# Predicted effects of binder mutations against RsmD from Legionellales

The target is ribosomal RNA small subunit methyltransferase D (RsmD) from Legionellales; the sequence shown may be a single domain of it.

Target sequence: MPRESGTLRIIGGQWRRRHITFNPSLGARPTSDRVRETLFNWLSSYVVGTSCLDAFAGSGACGFEALSRGASHVTFIDSNIKVLDEIKKNAQQLDCHHYTAQALSLPKSRLMIPEQPFSLVFLDPPFRNNLLIPSIDLLVASGVLSEESTIYFECELDFSLEPLLDEWCIEKHKTTKTMQYGLLQRQ

Starting binder, a 67-residue minibinder: MKKYSHEEILAIMESEGYDNALLFEVRGPDDPNEPSTKLSLYKPGSNEPAEEILLLSDEEEEEEEEE

Backbone model:
Amino acid sequence: MPRESGTLRIIGGQWRRRHITFNPSLGARPTSDRVRETLFNWLSSYVVGTSCLDAFAGSGACGFEALSRGASHVTFIDSNIKVLDEIKKNAQQLDCHHYTAQALSLPKSRLMIPEQPFSLVFLDPPFRNNLLIPSIDLLVASGVLSEESTIYFECELDFSLEPLLDEWCIEKHKTTKTMQYGLLQRQ
Amino acid sequence: MKKYSHEEILAIMESEGYDNALLFEVRGPDDPNEPSTKLSLYKPGSNEPAEEILLLSDEEEEEEEEE
């Protein structure tokens, strides 16, 4: 039976030009190749050896790119178990063992404490659901970040970032026609 | 070992109060070359799984709906 599937390519690192598959009917579309390329150019070699969280994983595009570029581990979180099952299948195809797949409903659920703090977090919650700031607050309150952790965020174009500026510095920021994205670091 | 659909697992997690699951690949007796997904289900605040269950594949779920 044909199931509709999408593919996206891994842009750099050890799996450069490899593809992962995803089911578009399960939710949000993956970050575009251009946005992902910009993100990983911003991060450059910072990714190497890091423990990463892909907090609204979807296809896992950011997490798999981080692993391809030398991250030591990625925790994939999504509330949808089928999404995580697809991530598991993609990891199998890549012969990748450096990940954890966890079904949680952020920000309502508590995180399990990782062996190392997350140095890098990808936050791409569903837009217009007021999940971004509460999820950042949960990460801080859970003690899973360090003072040097970097958060990548995506949100709708008209979302106000002002509430973040008390505790966070926006180090990088760009927009597309439909959304904004950037990097946060602690003040 | 009984396999459950995605919807059945969500219902179990809600009714039993699980808020967390870790996913693993396993090789079941049904087809050792076709991996199944196992979930370890957790209650809030616990680091020990309370239950382990298997997820139906999309193909298996479609077959059950036809029955």

The structures and binding outcomes described here all come from a structure prediction model; none was measured in an experiment.

## 1. L23→P

The L23→P variant — drop; predicted to bind the target far worse. L23 lies in the binder's first strand, where its side chain rests against target L84 and its backbone hydrogen-bonds with the backbone of target A101. With P23, the model no longer places the binder confidently. Proline lacks a backbone N–H and fits poorly in a paired strand, which probably explains the loss. The starting design remains the reference.

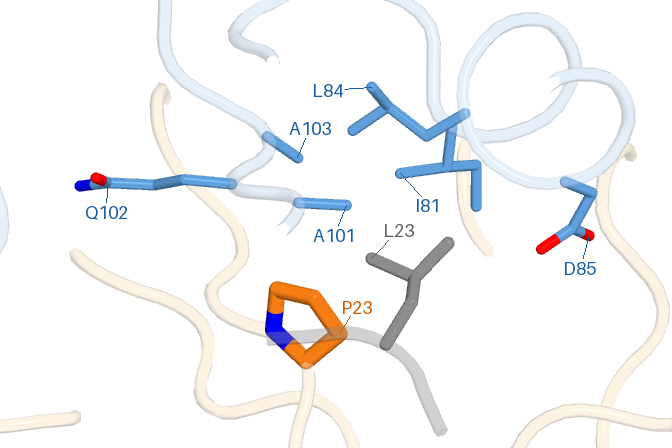
Close-up of L23→P with target residues I81, L84, D85, A101, Q102 and A103; the old side chain is gray, the new one orange and the target blue. Each close-up shows one of several predicted models, with close polar atoms joined by dashes; the text goes by what most predictions agree on, which may be fewer bonds.

## 2. T37→P

Quick pass on T37→P: it seems to hurt binding badly, by prediction. T37, in the binder's second strand, hydrogen-bonds to target D85 and K88 and also lies against K88. The variant has no reliable predicted pose. Proline has no hydroxyl to replace threonine's, a likely part of the problem. The reference is unchanged.

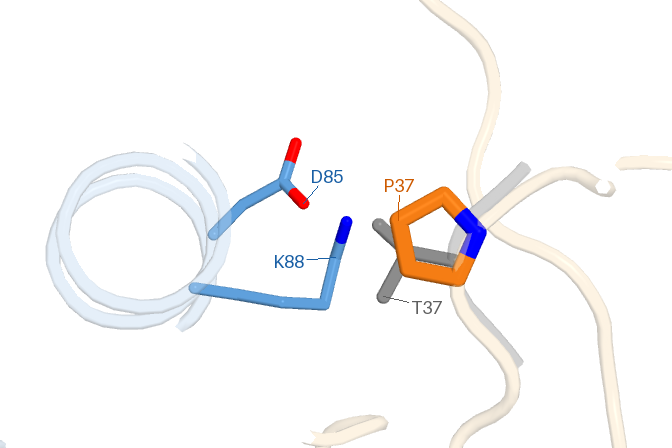
Close-up of T37→P, laid onto the earlier design's pose, with target residues D85 and K88.

## 3. N33→S

The predicted effect of N33→S on binding is favorable. N33 sits in a binder loop and has no steady contact with the target, and neither does S33. The one recorded gain is elsewhere: H6, in the first helix, now also packs against target N80. The contacts do not show how a loop mutation would bring this about. N33→S is carried forward into the new reference.

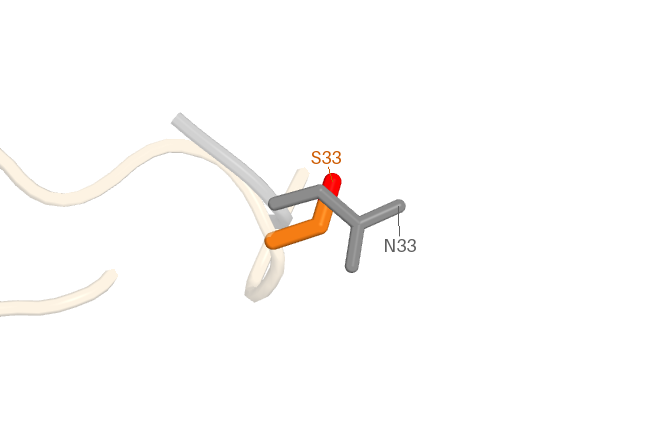
Close-up of N33→S, with no target residue close enough to be drawn.

## 4. T37→Y

The T37→Y variant — drop; predicted to bind the target far worse. The mutation returns to the second-strand threonine that hydrogen-bonds to target D85 and K88. Tyrosine keeps a hydroxyl, yet the model finds no dependable placement for the binder. A hydroxyl alone therefore does not seem sufficient here, and tyrosine's much larger side chain may be too big for the site. The reference stays as it was.

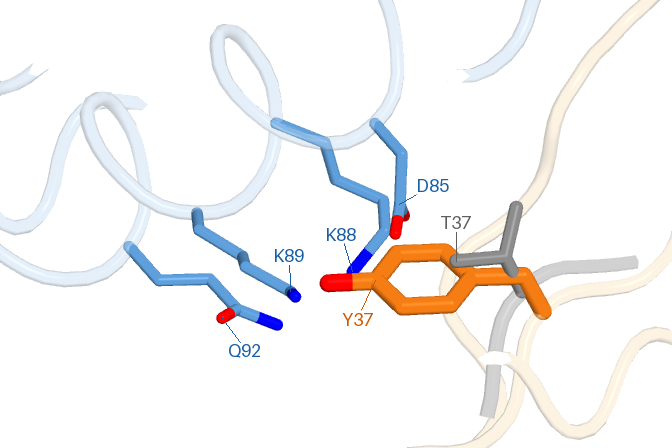
Close-up of T37→Y, laid onto the earlier design's pose, with target residues D85, K88, K89 and Q92.

## 5. L23→R with Y42→A

Quick pass on L23→R with Y42→A: the pair seems to hurt binding badly, by prediction. L23 packs on target L84 and pairs through its backbone with A101, while Y42, in the second strand, covers target M112. Confidence in the pose is lost. Arginine puts a charge where a hydrophobic side chain was, and alanine removes most of the bulk over M112; either could contribute, and this step cannot separate them. Neither mutation is kept.

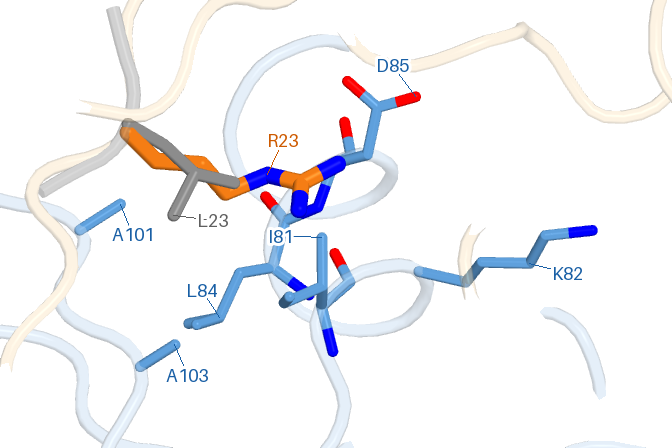
Close-up of L23→R, laid onto the earlier design's pose, with target residues I81, K82, L84, D85, A101 and A103.

## 6. L23→V with L55→K

The predicted effect of L23→V with L55→K on binding is strongly detrimental. L23 makes the first-strand contacts with target L84 and A101; L55, in the third strand, packs on target I81 and D85. The model cannot settle on a pose for the double variant. Valine is still hydrophobic but smaller, whereas lysine brings a charge to a position that touches I81. The second change looks more disruptive on chemical grounds, but the two were not tested apart. The reference holds.

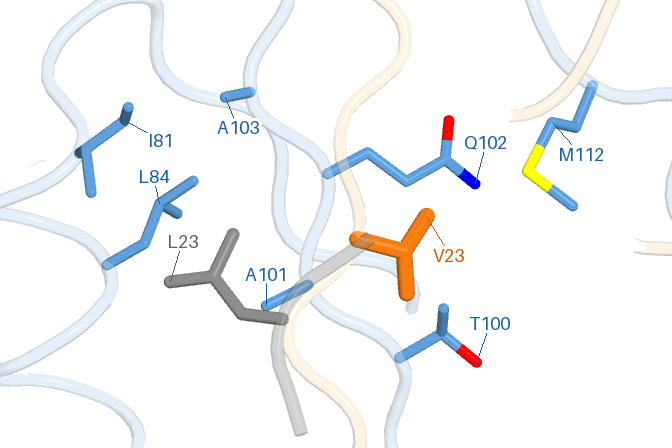
Close-up of L23→V with target residues I81, L84, T100, A101, Q102, A103 and M112.

## 7. L10→Y with A21→L

The L10→Y, A21→L variant — drop; predicted to bind the target far worse. L10, in the first helix, has no steady target contact. A21, in the first strand, forms a backbone-to-backbone hydrogen bond with target A103. No trustworthy pose is predicted after the change. Both new side chains are larger than the old ones, so crowding is a plausible cause, though its location is unresolved. Both mutations are dropped.

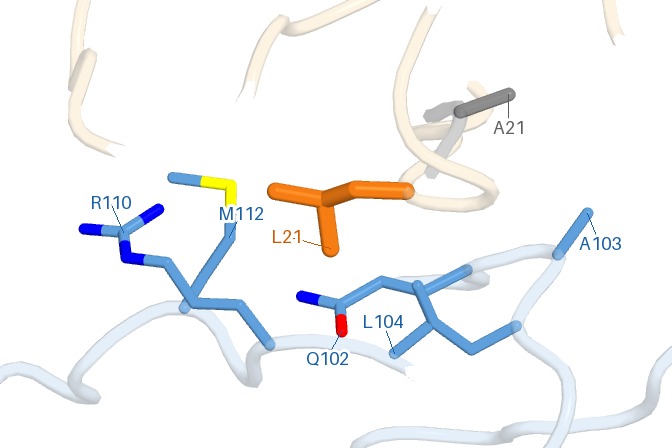
Close-up of A21→L with target residues Q102, A103, L104, R110 and M112.

## 8. D58→R

Quick pass on D58→R: it seems to hurt binding, by prediction. D58 opens the second helix, forming a salt bridge with target K82 while lying close to the like-charged E86. R58 reverses the arrangement, pairing with E86 and giving up K82. Contacts from H6 to N80 and from L55 to I81 also disappear. One salt bridge replaces another, so the loss may owe more to those weakened contacts than to charge at this position. The reference is retained.

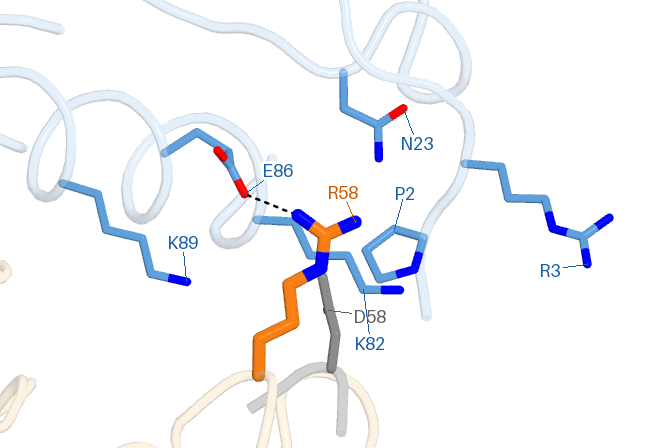
Close-up of D58→R with target residues P2, R3, N23, K82, E86 and K89.

## 9. A21→G with L55→Q

The predicted effect of A21→G with L55→Q on binding is strongly detrimental. A21 pairs through its backbone with target A103, and L55 packs on target I81 and D85. The predicted pose becomes unreliable. Glycine makes a strand more flexible, and glutamine is more polar than the leucine it replaces; both are reasonable suspects, and neither can be singled out. The reference does not change.

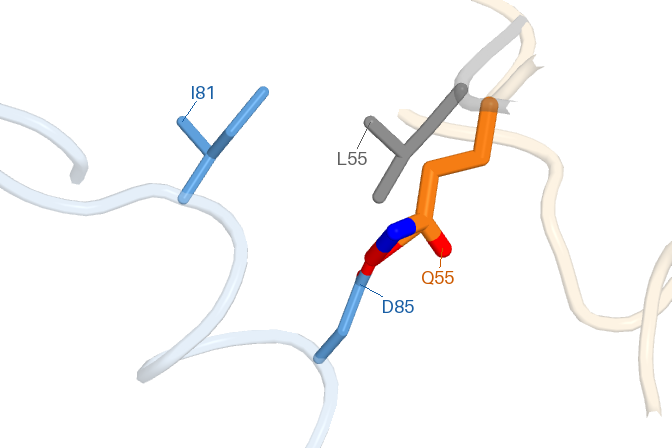
Close-up of L55→Q with target residues I81 and D85.

## 10. H6→Q with A21→F

The H6→Q, A21→F variant — drop; predicted to bind the target far worse. H6 packs on target N80, I81 and K82, and its side chain hydrogen-bonds to the backbone of I81. Q6 stays engaged, hydrogen-bonding to N80 and to the backbone of I81 and K82. F21, however, loses the backbone pairing with A103. The whole pose shifts, and N20, L22 and L23 lose contacts with Q102 and L84. The bulky phenylalanine may push the strand out of place, but the mutations came together. Neither is kept.

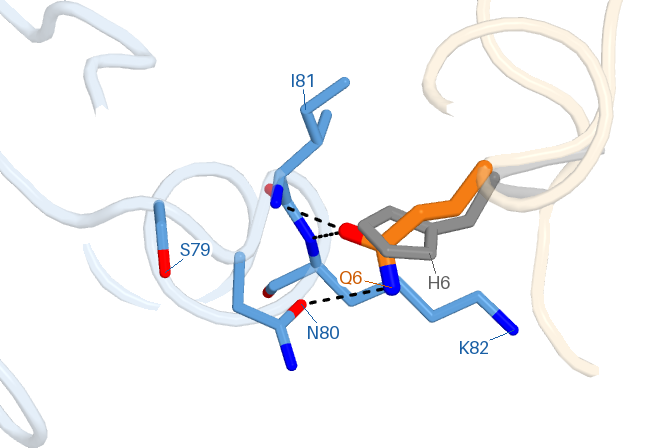
Close-up of H6→Q with target residues S79, N80, I81 and K82.

## 11. E25→D with P35→L

Quick pass on E25→D with P35→L: the pair seems to help binding, by prediction. E25, at the end of the first strand, hydrogen-bonds to target Q92; D25 keeps that bond and adds a salt bridge with K88. P35, in the second strand, has no steady target contact, and L35 only grazes Q92. D19 gains a hydrogen bond to S109 and L23 now packs on K88, while H6, T37 and L55 each lose a contact. The new charge pairing may help, but credit cannot be divided between the mutations. Both go into the new reference.

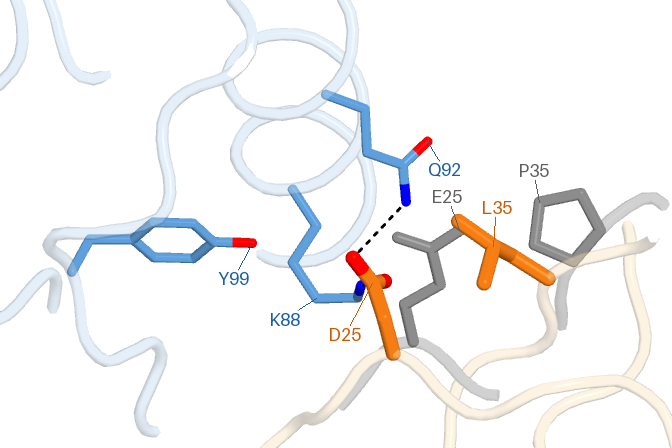
Close-up of E25→D and P35→L with target residues K88, Q92 and Y99.

## 12. H6→Q

The predicted effect of H6→Q on binding is neutral. In the current reference H6 packs on target I81 and K82. Q6 does the same and adds side-chain hydrogen bonds to their backbone. Elsewhere the exchange is mixed: T37, L55 and D58 gain contacts, while D19 loses S109 and D25 loses its hydrogen bond to Q92. Two polar side chains of moderate size seem interchangeable here. That makes A21→F the likelier source of the earlier failure alongside H6→Q, although the reference has since changed. The mutation is not carried forward.

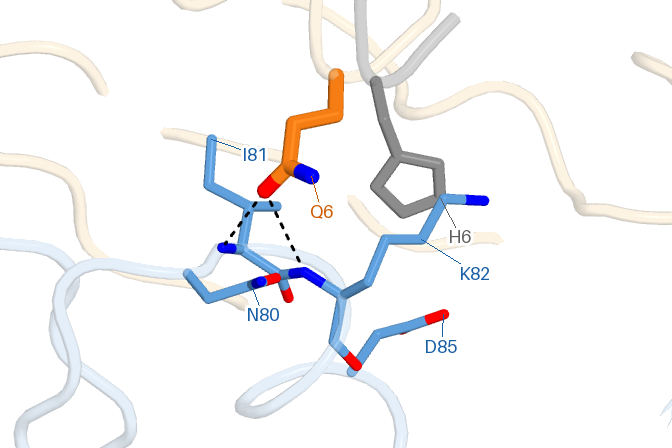
Close-up of H6→Q with target residues N80, I81, K82 and D85.

## 13. L23→F

The L23→F variant — drop; predicted to bind the target worse. L23 packs on target L84 and K88 and pairs with A101. F23 keeps all of this and also touches I81 and the side of A101, yet L22 loses its contact with M112. More contact at one position does not mean a better prediction overall; the larger ring may disturb its neighbors in the strand. The reference keeps leucine.

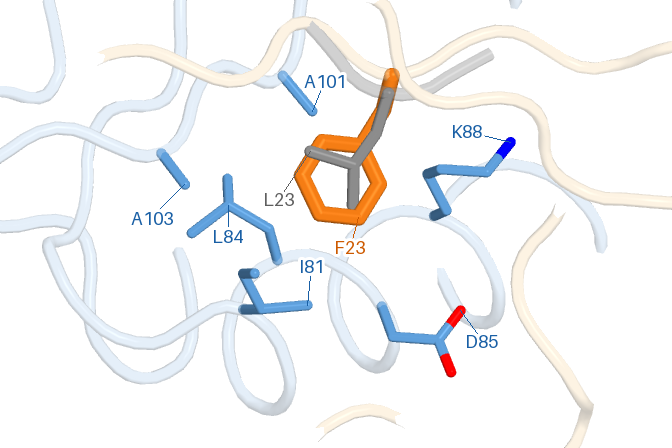
Close-up of L23→F with target residues I81, L84, D85, K88, A101 and A103.

## 14. M13→P

Quick pass on M13→P: it seems to hurt binding badly, by prediction. M13 lies in the first helix and makes only slight contact with target I81. The variant nevertheless loses its confident pose. So little contact is unlikely to account for so large a drop; proline's tendency to break helices is the more likely reason. The reference stands.

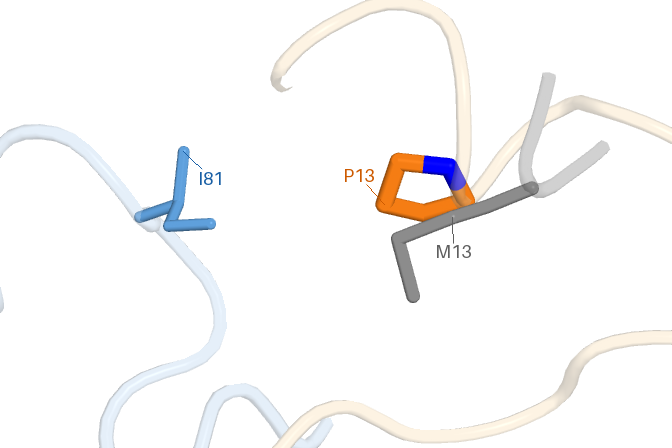
Close-up of M13→P with target residue I81.

## 15. Y42→W

The predicted effect of Y42→W on binding is detrimental. Y42 packs on target M112 from the second strand, and W42 does too, with no other recorded change. The contacts do not explain the result, though tryptophan's greater size may suit the site less well. Tyrosine stays in the reference.

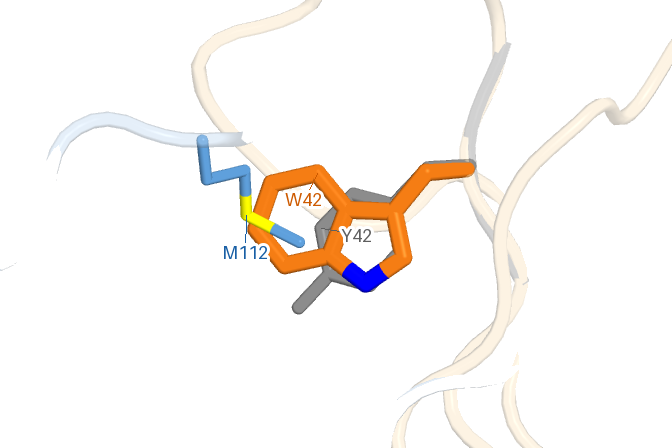
Close-up of Y42→W with target residue M112.

## 16. Y42→F

The Y42→F variant — no gain, no loss in predicted binding. F42 packs on target M112 just as Y42 does. The two side chains differ only by a hydroxyl, which therefore seems to matter little here. The reference remains unchanged.

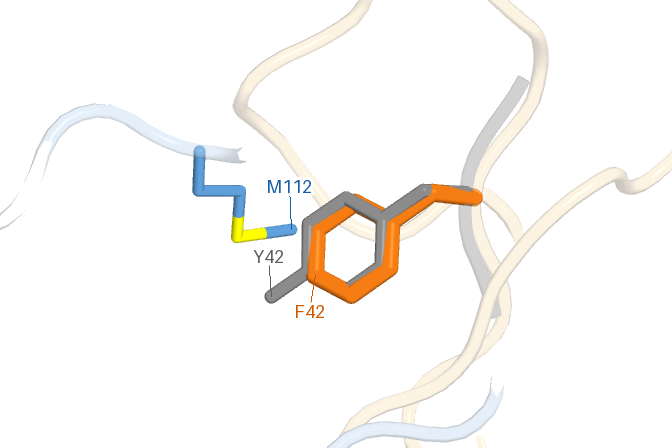
Close-up of Y42→F with target residue M112.

## 17. L56→M

Quick pass on L56→M: it seems to help binding, by prediction. Residue 56 sits in the loop just before the second helix and has no steady target contact as either leucine or methionine. Nearby, D58 and E61 both gain salt bridges with target K82, though D58 also comes close to the like-charged E86. The extra charge pairing may account for the improvement, but how methionine would produce it is not evident. L56→M joins the new reference.

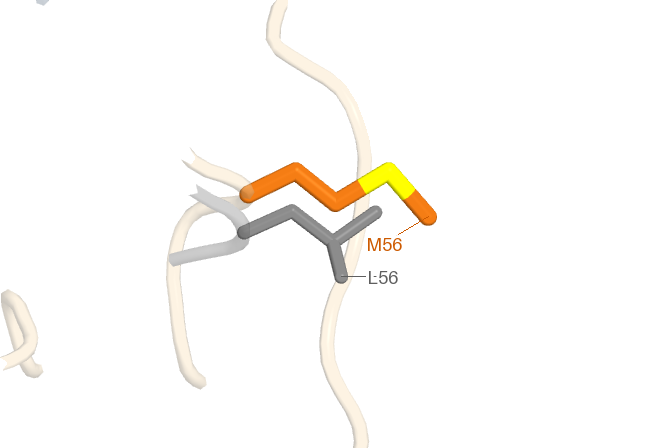
Close-up of L56→M, with no target residue close enough to be drawn.

## 18. F24→H

The predicted effect of F24→H on binding is detrimental. F24, in the first strand, makes only marginal contact with target K88, and H24 does the same. The differences lie elsewhere: D58 and E61 lose their salt bridges with K82, and D58 now sits near the like-charged D85. Those losses fit the poorer prediction, but the local contacts do not show why this mutation would cause them. It is not carried forward.

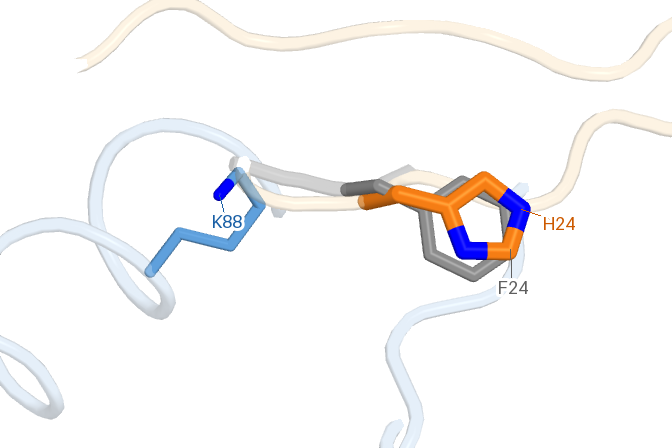
Close-up of F24→H with target residue K88.

## The final design

The best design is the reference from step 17, carrying N33→S, E25→D, P35→L and L56→M. It is predicted to bind far better than the starting design.

Final binder: MKKYSHEEILAIMESEGYDNALLFDVRGPDDPSELSTKLSLYKPGSNEPAEEILLMSDEEEEEEEEE

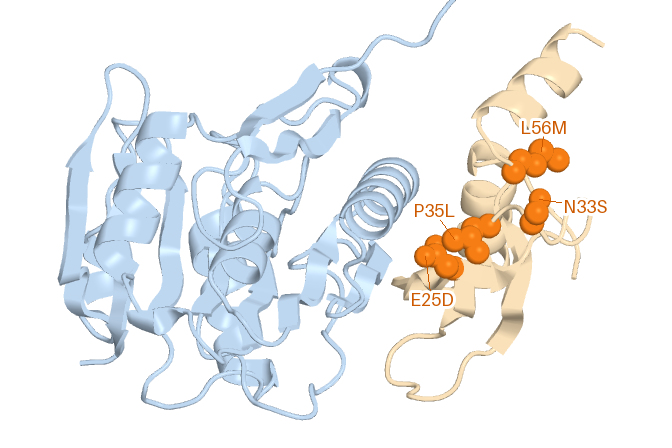
The whole final complex, with the target in pale blue, the binder in pale orange and the side chains that differ from the start as orange spheres.

## What this target wants from a binder

The predictions favor a binder whose first strand pairs with the target strand around A101 and A103. At position 23 they favor leucine, which packs on L84 and K88: proline and phenylalanine do worse alone, and arginine and valine fail in combinations. At position 21 alanine is the safest choice, since glycine, leucine and phenylalanine all appear in failed pairs, though none was tested alone.

Around this strand, the site favors particular side chains. Threonine at 37 suits D85 and K88 better than proline or tyrosine. An aromatic ring at 42 covers M112, with tyrosine and phenylalanine equivalent and tryptophan worse. Leucine at 55 packs on D85 and, in some of the models, I81; lysine and glutamine there occur only in failed pairs. Position 6 accepts histidine or glutamine against I81 and K82.

The target's basic residues call for acidic partners. In the final model, D25 pairs with K88, D58 with R3 and K82, E59 with R3, and E61 with K82. Reversing the charge at 58 is unfavorable, even though E86 is nearby to receive it.

What to avoid, on these predictions, is proline within the first helix or the paired strands, and added bulk at positions 23, 37 and 42. Residues with little or no target contact still deserve attention: changes at 33 and 56 are predicted to help, and changes at 13 and 24 to hurt, for reasons the contacts only partly reveal.